Designing an antibody Fv against a HicB-like antitoxin

The target is a HicB-like antitoxin domain-containing protein from Secundilactobacillus.

Target sequence: MAQRLVYPAIFDPTVMINRVQITVPDVPGVKVMGTTNEQAAQKAAEAVGKELVKSNDELPVPSTPGELKTKPGQTVSFIVLDLDEYRK

Starting Fv, with heavy (HC) and light (LC) chains each numbered sequentially: VH: EVQLVESGGGLVQPGGSLRLSCAASGYIFSVYFINWVRQAPGKGLEWVGDIFVSGGSTNYNQNFKDRFTISRDKSKNTAYLQMNSLRAEDTAVYYCARGHDLNVALNILGYWGQGTLVTVSS VL: DIQMTQSPSSLSASVGDRVTITCRASESIYGSYGSSYNWFQQKPGKAPKLLIYSASTLQSGVPSRFSGSGSGTDFTLTISSLQPEDFATYYCHQSSLDVSAFGQGTKVEIK

Here is the predicted structure of the unmutated complex.
């Protein structure tokens, strides 16, 4: 049975014109840039999945969206992934 | 423009099988769920199940889990509903639907296809 | 399983009336990632149309006479001044990663 994972993520269109940066606070090391929110979300899911399969450690507990600190212009949304997609 | 187009409906005998298609366009297919929702004539809406397109994981209304399978082909931007062991009560219009926005974990069904009719009759 | 119960099952009203439809969830579902309470309009022969999501947020392009409210297990759709084009069936819906459940529907007929 595939395991669906969900992590809140910060979408930041203010870092660079015509780009969106996504960071995932609960999965340190994930920072991606896309040309649209959709492309950035796709890259973020891949980056989260690849990061999480590197070890057998317990998976990070997702924060609630209200726990994330944001700056003006940033928004919070979710990154969804099937972890098994990234296991070899 | 986001578009979803169902196809594959028609007349089928009880006990038969049928595969419905949901062709998606206008967005990045892999980052969203596709949901199947059905409506029997004169009845309300009934959620059948969903698939997260990227990894292919599925979730089902327990009433259908033994007979219906949701799948997709990412290269064709298409989701499928495989229906087996069909019964008269499966007669319905079948819709596919996509989430409203990238807050996909809330699964707010903002985009719907036109529906395809499945009739199960001798 | 989550049961969504709408009231009334049907109603008739005149143009200009305020119409209220209520929906009760058998329990409040908060998956690990939250949930949304949604309202749909469906006209005969057409696919459902999203009116309101997250209990009270109006979908783009939906007339402002539609509004939603509620919290916990009790949710309300209000049409402040019923118009002839509002003849339809209305469905409440609870959605999350883990749950998708529709109410049985409320048919609204214009007198």
């Amino acid at each position: 049975m595939a395991q669906r994972l969900v992590y809140p993520a910060i979408f930041d269109p203010t870092v660079m014109i015509n780009r969106v940066q996504i960071t995932v606070p609960d999965v340190p090391g994930v920072k991606v840039m896309g040309t649209t929110n959709e492309q950035a979300a796709q890259k973020a899911a891949e980056a989260v999945g690849k990061e999480l399969v590197k070890s057998n450690d317990e998976l990070p507990v997702p924060s609630t969206p209200g726990e994330l600190k944001t700056k003006p212009g940033q928004t919070v949304s979710f990154i969804v992934l099937d972890l098994d997609e990234y296991r070899k | 423009e986001v578009q979803l187009v169902e196809s594959g409906g028609g007349l089928v005998q009880p006990g038969g099988s049928l595969r419905l298609s949901c062709a998606a366009s206008g967005y990045i297919f892999s980052v969203y769920f596709i949901n199947w929702v059905r409506q029997a004539p004169g009845k309300g809406l009934e959620w059948v199940g969903d698939i997260f397109v990227s990894g292919g994981s599925t979730n089902y209304n327990q009433n259908f889990k033994d007979r219906f399978t949701i799948s997709r082909d990412k290269s064709k931007n298409t989701a499928y509903l495989q229906m087996n062991s069909l019964r008269a009560e499966d007669t319905a219009v079948y819709y596919c639907a996509r989430g409203h926005d990238l807050n996909v974990a809330l699964n707010i069904l903002g985009y719907w296809g036109q529906g395809t009719l499945v009739t199960v009759s001798s | 399983d989550i049961q969504m119960t709408q009231s009334p099952s049907s109603l008739s009203a005149s143009v200009g009336d305020r119409v209220t439809i209520t929906c009760r969830a058998s329990e409040s579902i908060y998956g690990s990632y939250g949930s949304s309470y949604n309202w749909f309009q469906q006209k005969p022969g057409k696919a459902p149309k999203l009116l309101i999501y997250s209990a009270s947020t109006l979908q783009s392009g939906v007339p402002s006479r539609f509004s939603g409210s509620g919290s916990g297990t009790d949710f309300t759709l209000t049409i402040s001044s019923l118009q002839p084009e509002d003849f339809a069936t209305y469905y409440c819906h609870q959605s999350s990663l883990d749950v998708s459940a529709f109410g049985q529907g409320t048919k609204v007929e214009i007198k």

All structures and binding outcomes here are computed predictions, not measurements.

Trial 1. HC I51T and N59R replace CDR-H2 residues that only graze target R4. The pair is predicted to make the Fv bind far worse. T51 stays marginal, while R59 packs against R4. Repulsion between the arginines is the likely cost, although I51T may contribute.

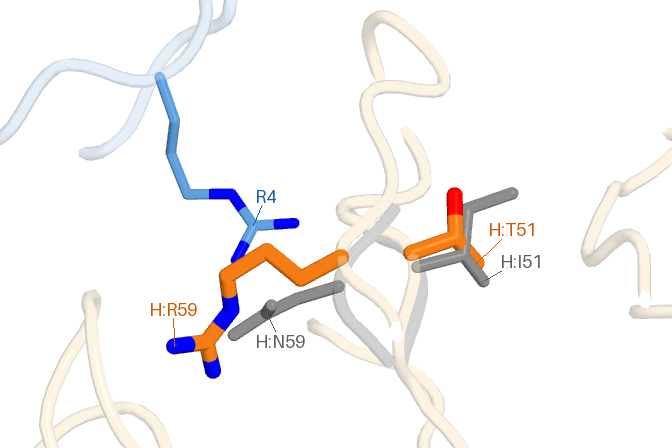
HC N59R and I51T near target R4, with old side chains gray, new ones orange and target residues blue. Dashes in these pictures mark polar contacts in a single prediction; the text counts only contacts that most of the models share.

Trial 2. HC F52Q removes a ring lying on target V80 and L81, and HC N59L changes the residue skirting R4. The variant is expected to be much less able to bind. L59 remains peripheral, Q52 trades V80 for D82, and HC G56 and S57 lose their hydrogen bonds to D82. A polar amide probably covers this hydrophobic strand poorly and unsettles the loop.

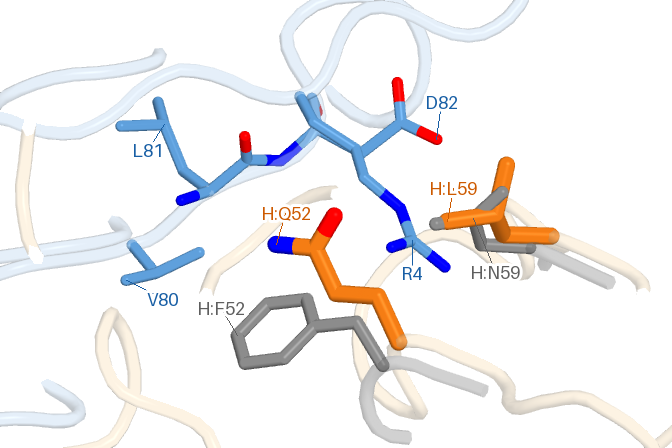
HC F52Q and N59L with target R4, V80, L81 and D82.

Trial 3. HC V31A shortens a CDR-H1 side chain resting on target Q42, and HC T58N alters one that hardly reaches R4. The modelled outcome is a loss of binding. A31 still meets Q42, N58 remains marginal, and HC G55 gains a backbone hydrogen bond to D82. However, HC I28, L102 and V104 come off target Q39, N37 and V80, respectively, suggesting a looser fit for which either replacement could be responsible.

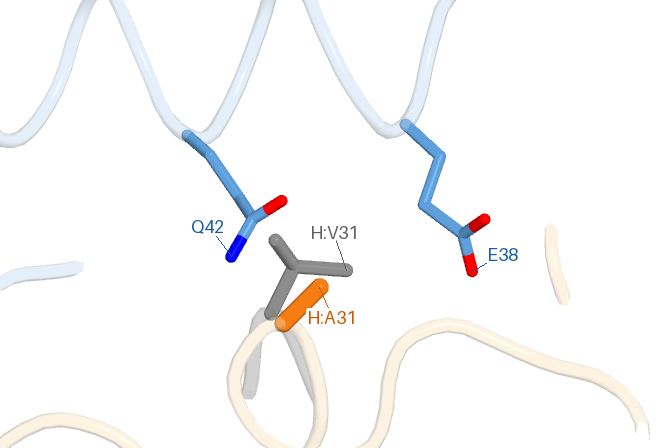
HC V31A beside target E38 and Q42.

Trial 4. HC S54E replaces a serine that hydrogen-bonds to target E85. By the model's reckoning, the variant is a weaker binder than the template, the best design so far. The glutamate packs on target L81 and Y86 and hydrogen-bonds to Y86 and the D82 backbone. But the E85 bond is gone, and negative charge beside D82 probably outweighs the added contacts.

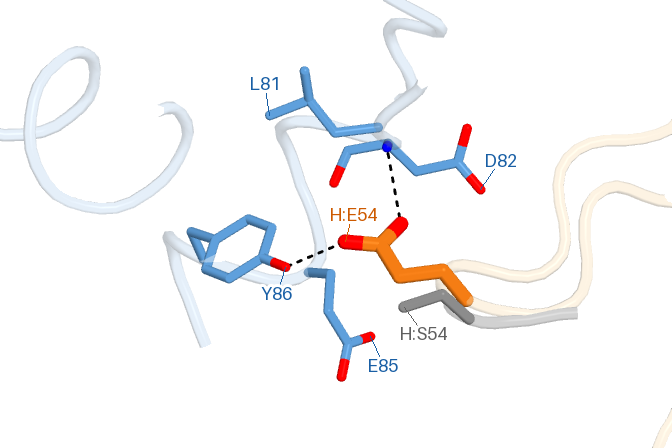
HC S54E among target L81, D82, E85 and Y86.

Trial 5. HC I51Y enlarges a residue at the fringe of target R4, while HC L102E changes a CDR-H3 leucine packed on target N37 and E38. Predicted affinity trails the template's by a wide margin. No reliable pose emerges, so any explanation is tentative: E102 might repel E38, or tyrosine might not fit at the base of CDR-H2.

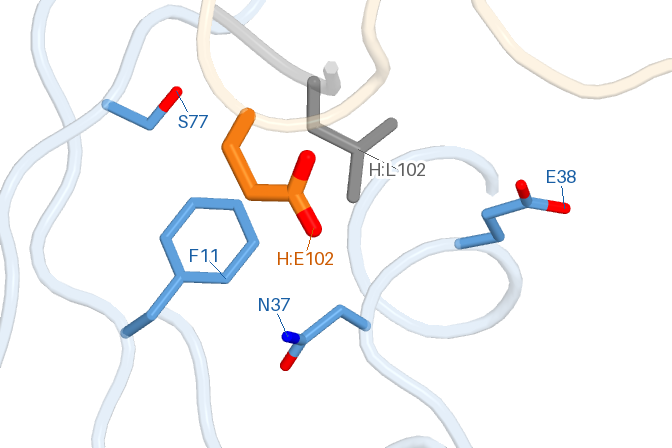
HC L102E, laid onto the earlier design's pose, with target F11, N37, E38 and S77.

Trial 6. LC G34L and D98N change CDR-L1 and CDR-L3 residues with no stable hold on the target. Together they strengthen predicted binding, and both enter the template. L34 packs on target V6 and F78, while N98 makes no consistent contact. LC Y33 moves from V6 toward target T64 and P65, and the LC L97 backbone hydrogen-bonds to R4. Covering hydrophobic strand residues with leucine is the likeliest benefit.

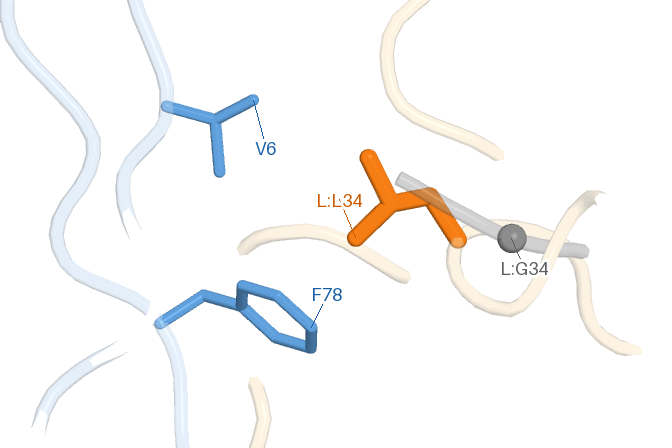
LC G34L with target V6 and F78.

Trial 7. HC I28H replaces a residue that packs on target E38 and Q39, with a backbone hydrogen bond to E38. HC G56V replaces a glycine whose backbone bonds to D82. The pair is predicted to make binding far worse. Those backbone bonds survive, and H28 leaves Q39 to hydrogen-bond to Q42. However, HC G55 loses its bond to E85, and the HC S57 side chain its bond to D82. Valine may distort a turn that needs glycine, though histidine could share the blame.

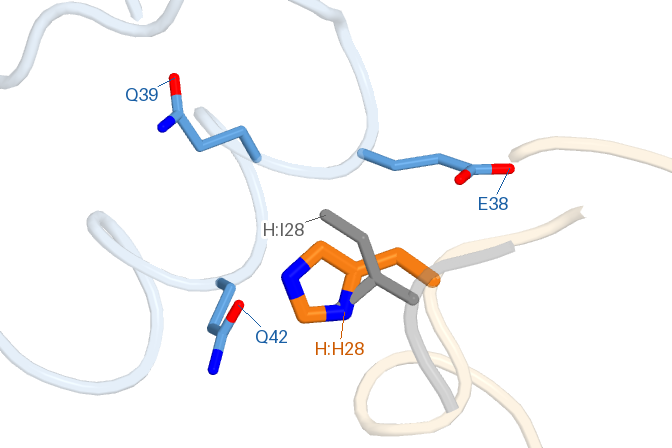
HC I28H with target E38, Q39 and Q42.

Trial 8. HC N103F puts a ring where asparagine only brushes target S77 and F78. The variant is expected to bind about as well as the template and is not kept. F103 packs on target F11, N37, T75 and S77, and HC V31 reaches E38, but HC A105 leaves F78 and LC L97 leaves V80. The gains and losses seem to cancel.

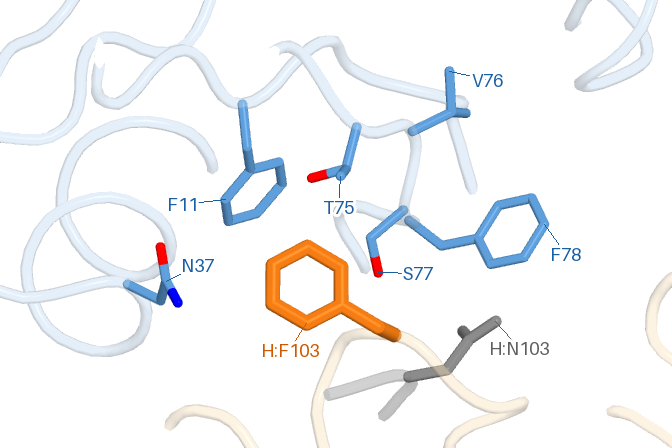
HC N103F with target F11, N37, T75, V76, S77 and F78.

Trial 9. HC V31A again trims the contact with target Q42, now alongside HC G55V, at a glycine whose backbone hydrogen-bonds to E85. The computed outcome is a large loss. The pose is too uncertain to assign contacts. The drop exceeds that with V31A in trial 3, which hints that the CDR-H2 turn tolerates valine poorly, although the templates also differ.

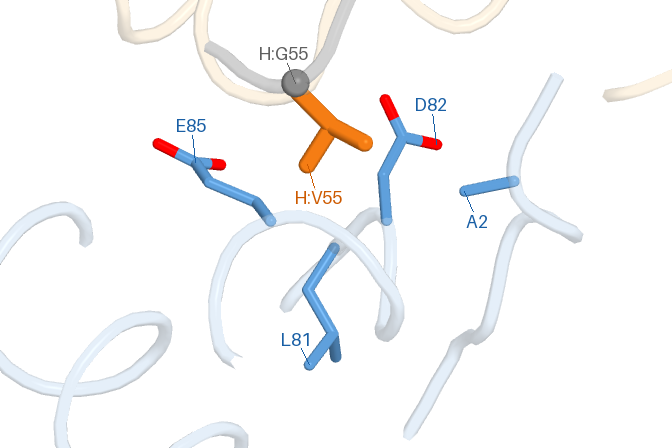
HC G55V, laid onto the earlier design's pose, with target A2, L81, D82 and E85.

Trial 10. HC S57Q lengthens a serine that hydrogen-bonds to target R4 and D82 through both backbone and side chain. The model makes this a far weaker binder. Q57 keeps the bonds to R4 and packs on Q3 and R4, but lets go of D82, as does HC G56. LC L97 also leaves V6 and V80. Serine's short reach appears to be what lets it bridge R4 and D82.

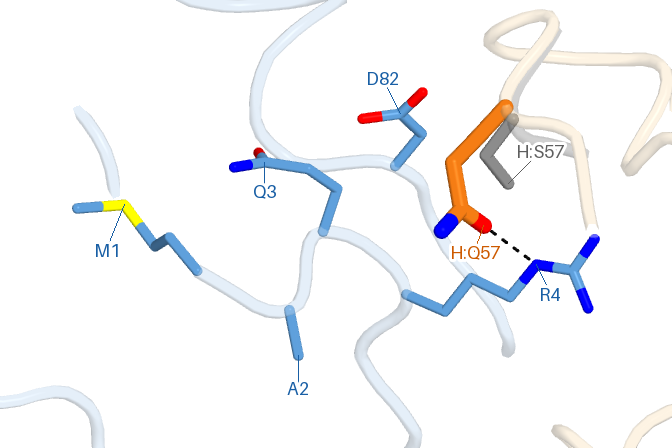
HC S57Q with target M1, A2, Q3, R4 and D82.

Trial 11. HC V31W enlarges the residue on target Q42, and HC T58I changes the one grazing R4. Predicted affinity falls below the template's. I58 stays peripheral, while W31 spreads over E38, Q39 and Q42. HC I28 loses its packing there and its backbone bond to E38, so the indole probably crowds out a useful neighbour.

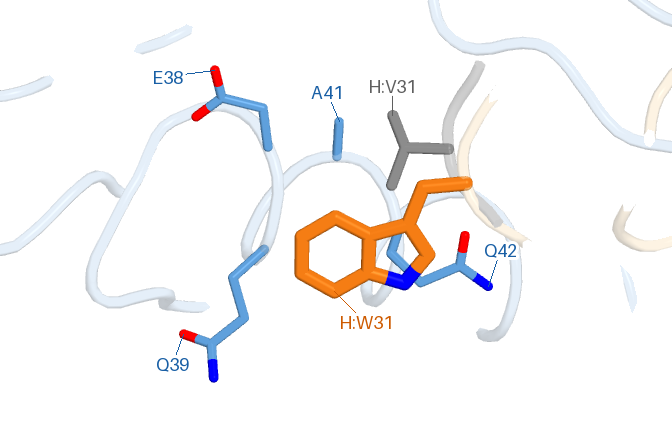
HC V31W with target E38, Q39, A41 and Q42.

Trial 12. HC I28L and L102I swap isomers. In the template, I28 packs on target E38 and Q39 and bonds to E38 through its backbone, while the L102 backbone bonds to S77. The pair strengthens modelled binding, and both are carried forward. L28 retains its hold on E38 and trades Q39 for Q42, and HC V31 gains E38. I102 only grazes S77 here, and LC L97 leaves V6. A better fit on the helix is plausible, but the contacts do not clearly explain the gain.

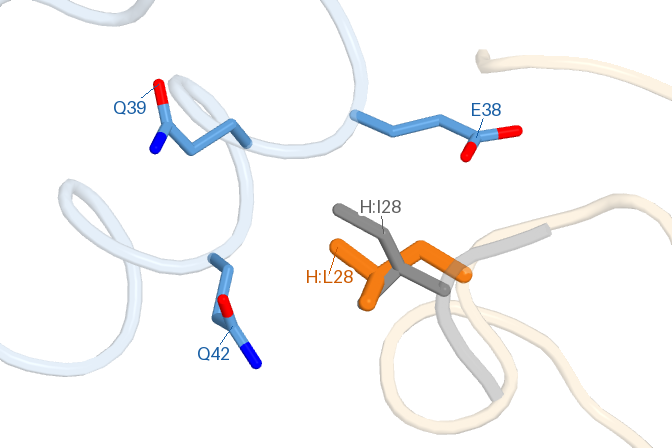
HC I28L with target E38, Q39 and Q42.

Trial 13. HC D50E lengthens the salt-bridge partner of target R4. LC Y33N removes a ring that packs on target T64, P65 and F78 and hydrogen-bonds to the S63 backbone. The pair is predicted to make binding much worse. E50 keeps the salt bridge, but N33 retains only P65. LC L34 leaves V6, LC L97 stops packing on R4, and HC N103 leaves F78. Lost aromatic cover, altered geometry around R4, or both could be responsible.

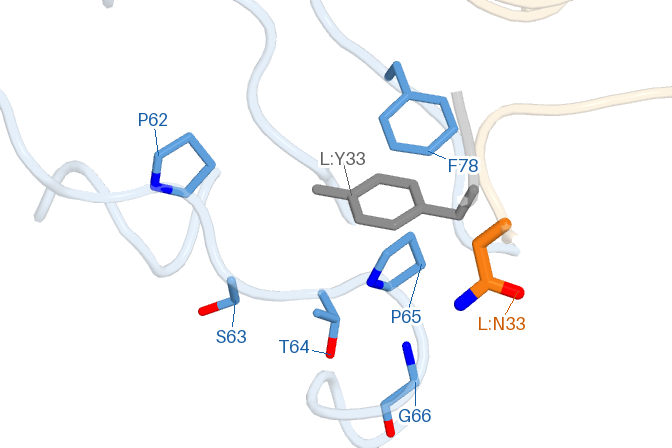
LC Y33N with target P62, S63, T64, P65, G66 and F78.

Trial 14. LC Y33N removes the same ring, this time with HC A105W, which enlarges an alanine on target F78. The variant is expected to bind about as well as the template and is not adopted. N33 has no lasting contact, while W105 covers V6, F78 and V80. HC I102 gains A41, HC N103 leaves F78, and LC L97 leaves V80. Tryptophan may compensate for the missing tyrosine, or D50E may have caused most of the previous loss.

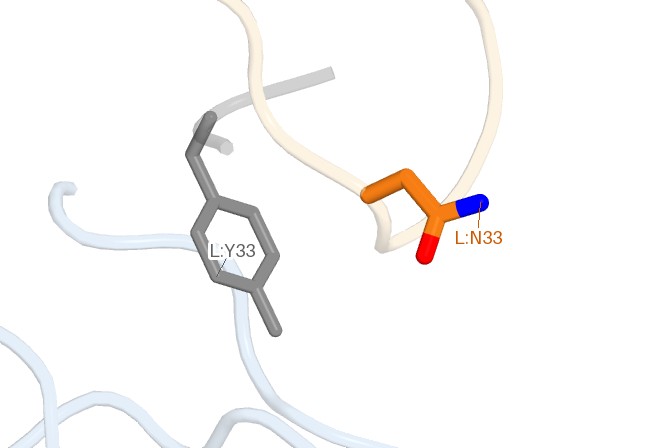
LC Y33N, with the old binder laid onto the new pose and no target residue near enough to draw.

Trial 15. HC H100F replaces a CDR-H3 histidine with no consistent target contact. The computed outcome is an improvement, and F100 joins the template. It packs on target F78 and V80. HC N103 leaves F78 and hydrogen-bonds to N37, HC A105 reaches S77, LC Y33 trades T64 for V6, and HC V31 leaves E38. A nonpolar ring probably suits this hydrophobic face better than imidazole does.

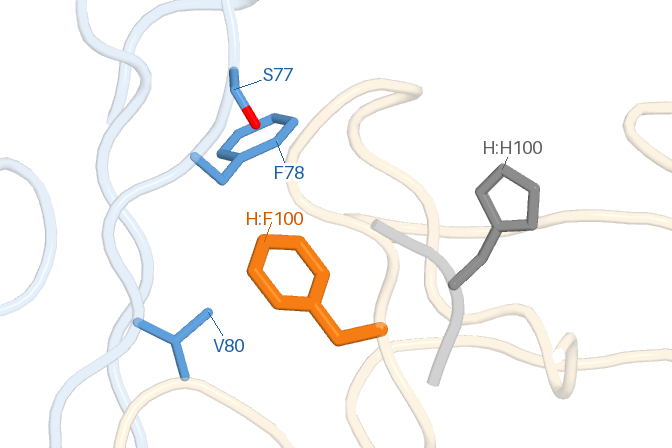
HC H100F, with the old binder laid onto the new pose, beside target S77, F78 and V80.

Trial 16. LC N98D restores the original aspartate at a position just brushing target R4. The model rates it about as good a binder as the template, so N98 stays. D98 forms no stable contact. This indifference suggests that G34L supplied the gain in trial 6.

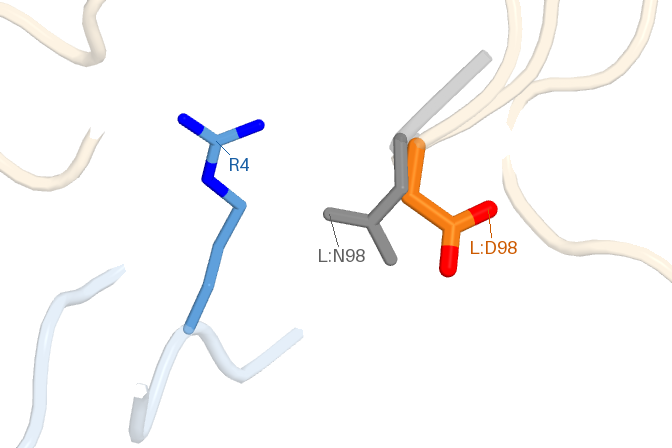
LC N98D near target R4.

The best design is the template from trial 15, carrying HC I28L, H100F and L102I with LC G34L and D98N. It has a confidently modelled interface and is predicted to bind far better than the starting Fv.

Final sequence: VH: EVQLVESGGGLVQPGGSLRLSCAASGYLFSVYFINWVRQAPGKGLEWVGDIFVSGGSTNYNQNFKDRFTISRDKSKNTAYLQMNSLRAEDTAVYYCARGFDINVALNILGYWGQGTLVTVSS VL: DIQMTQSPSSLSASVGDRVTITCRASESIYGSYLSSYNWFQQKPGKAPKLLIYSASTLQSGVPSRFSGSGSGTDFTLTISSLQPEDFATYYCHQSSLNVSAFGQGTKVEIK

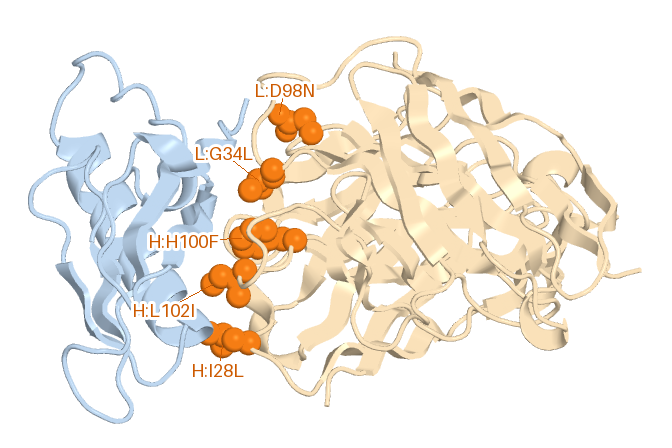
The final complex, with the target pale blue, the binder pale orange and side chains that differ from the start as orange spheres.

The predictions favor hydrophobic cover over target V6, F78, V80 and L81, supplied by HC F33, F52 and F100 with LC Y33, L34 and L97. Hydrophobic residues placed where the binder previously had no steady contact look most rewarding, whereas bulk that displaces neighbours brings no predicted gain.

Around target R4, D82 and E85, they favor short polar residues and an intact turn: HC D50 pairing with R4, S57 bridging R4 and D82, S54 and framework K74 engaging E85, and glycines at 55 and 56. At the target's N37 to Q42 helix, they favor modest aliphatic side chains at HC 28, 31 and 102, with hydrogen bonds from HC S30, Y32 and N103. They argue against positive charge beside R4, negative charge beside D82 and possibly E38, and larger side chains in the CDR-H2 turn, though several of these inferences rest on paired replacements.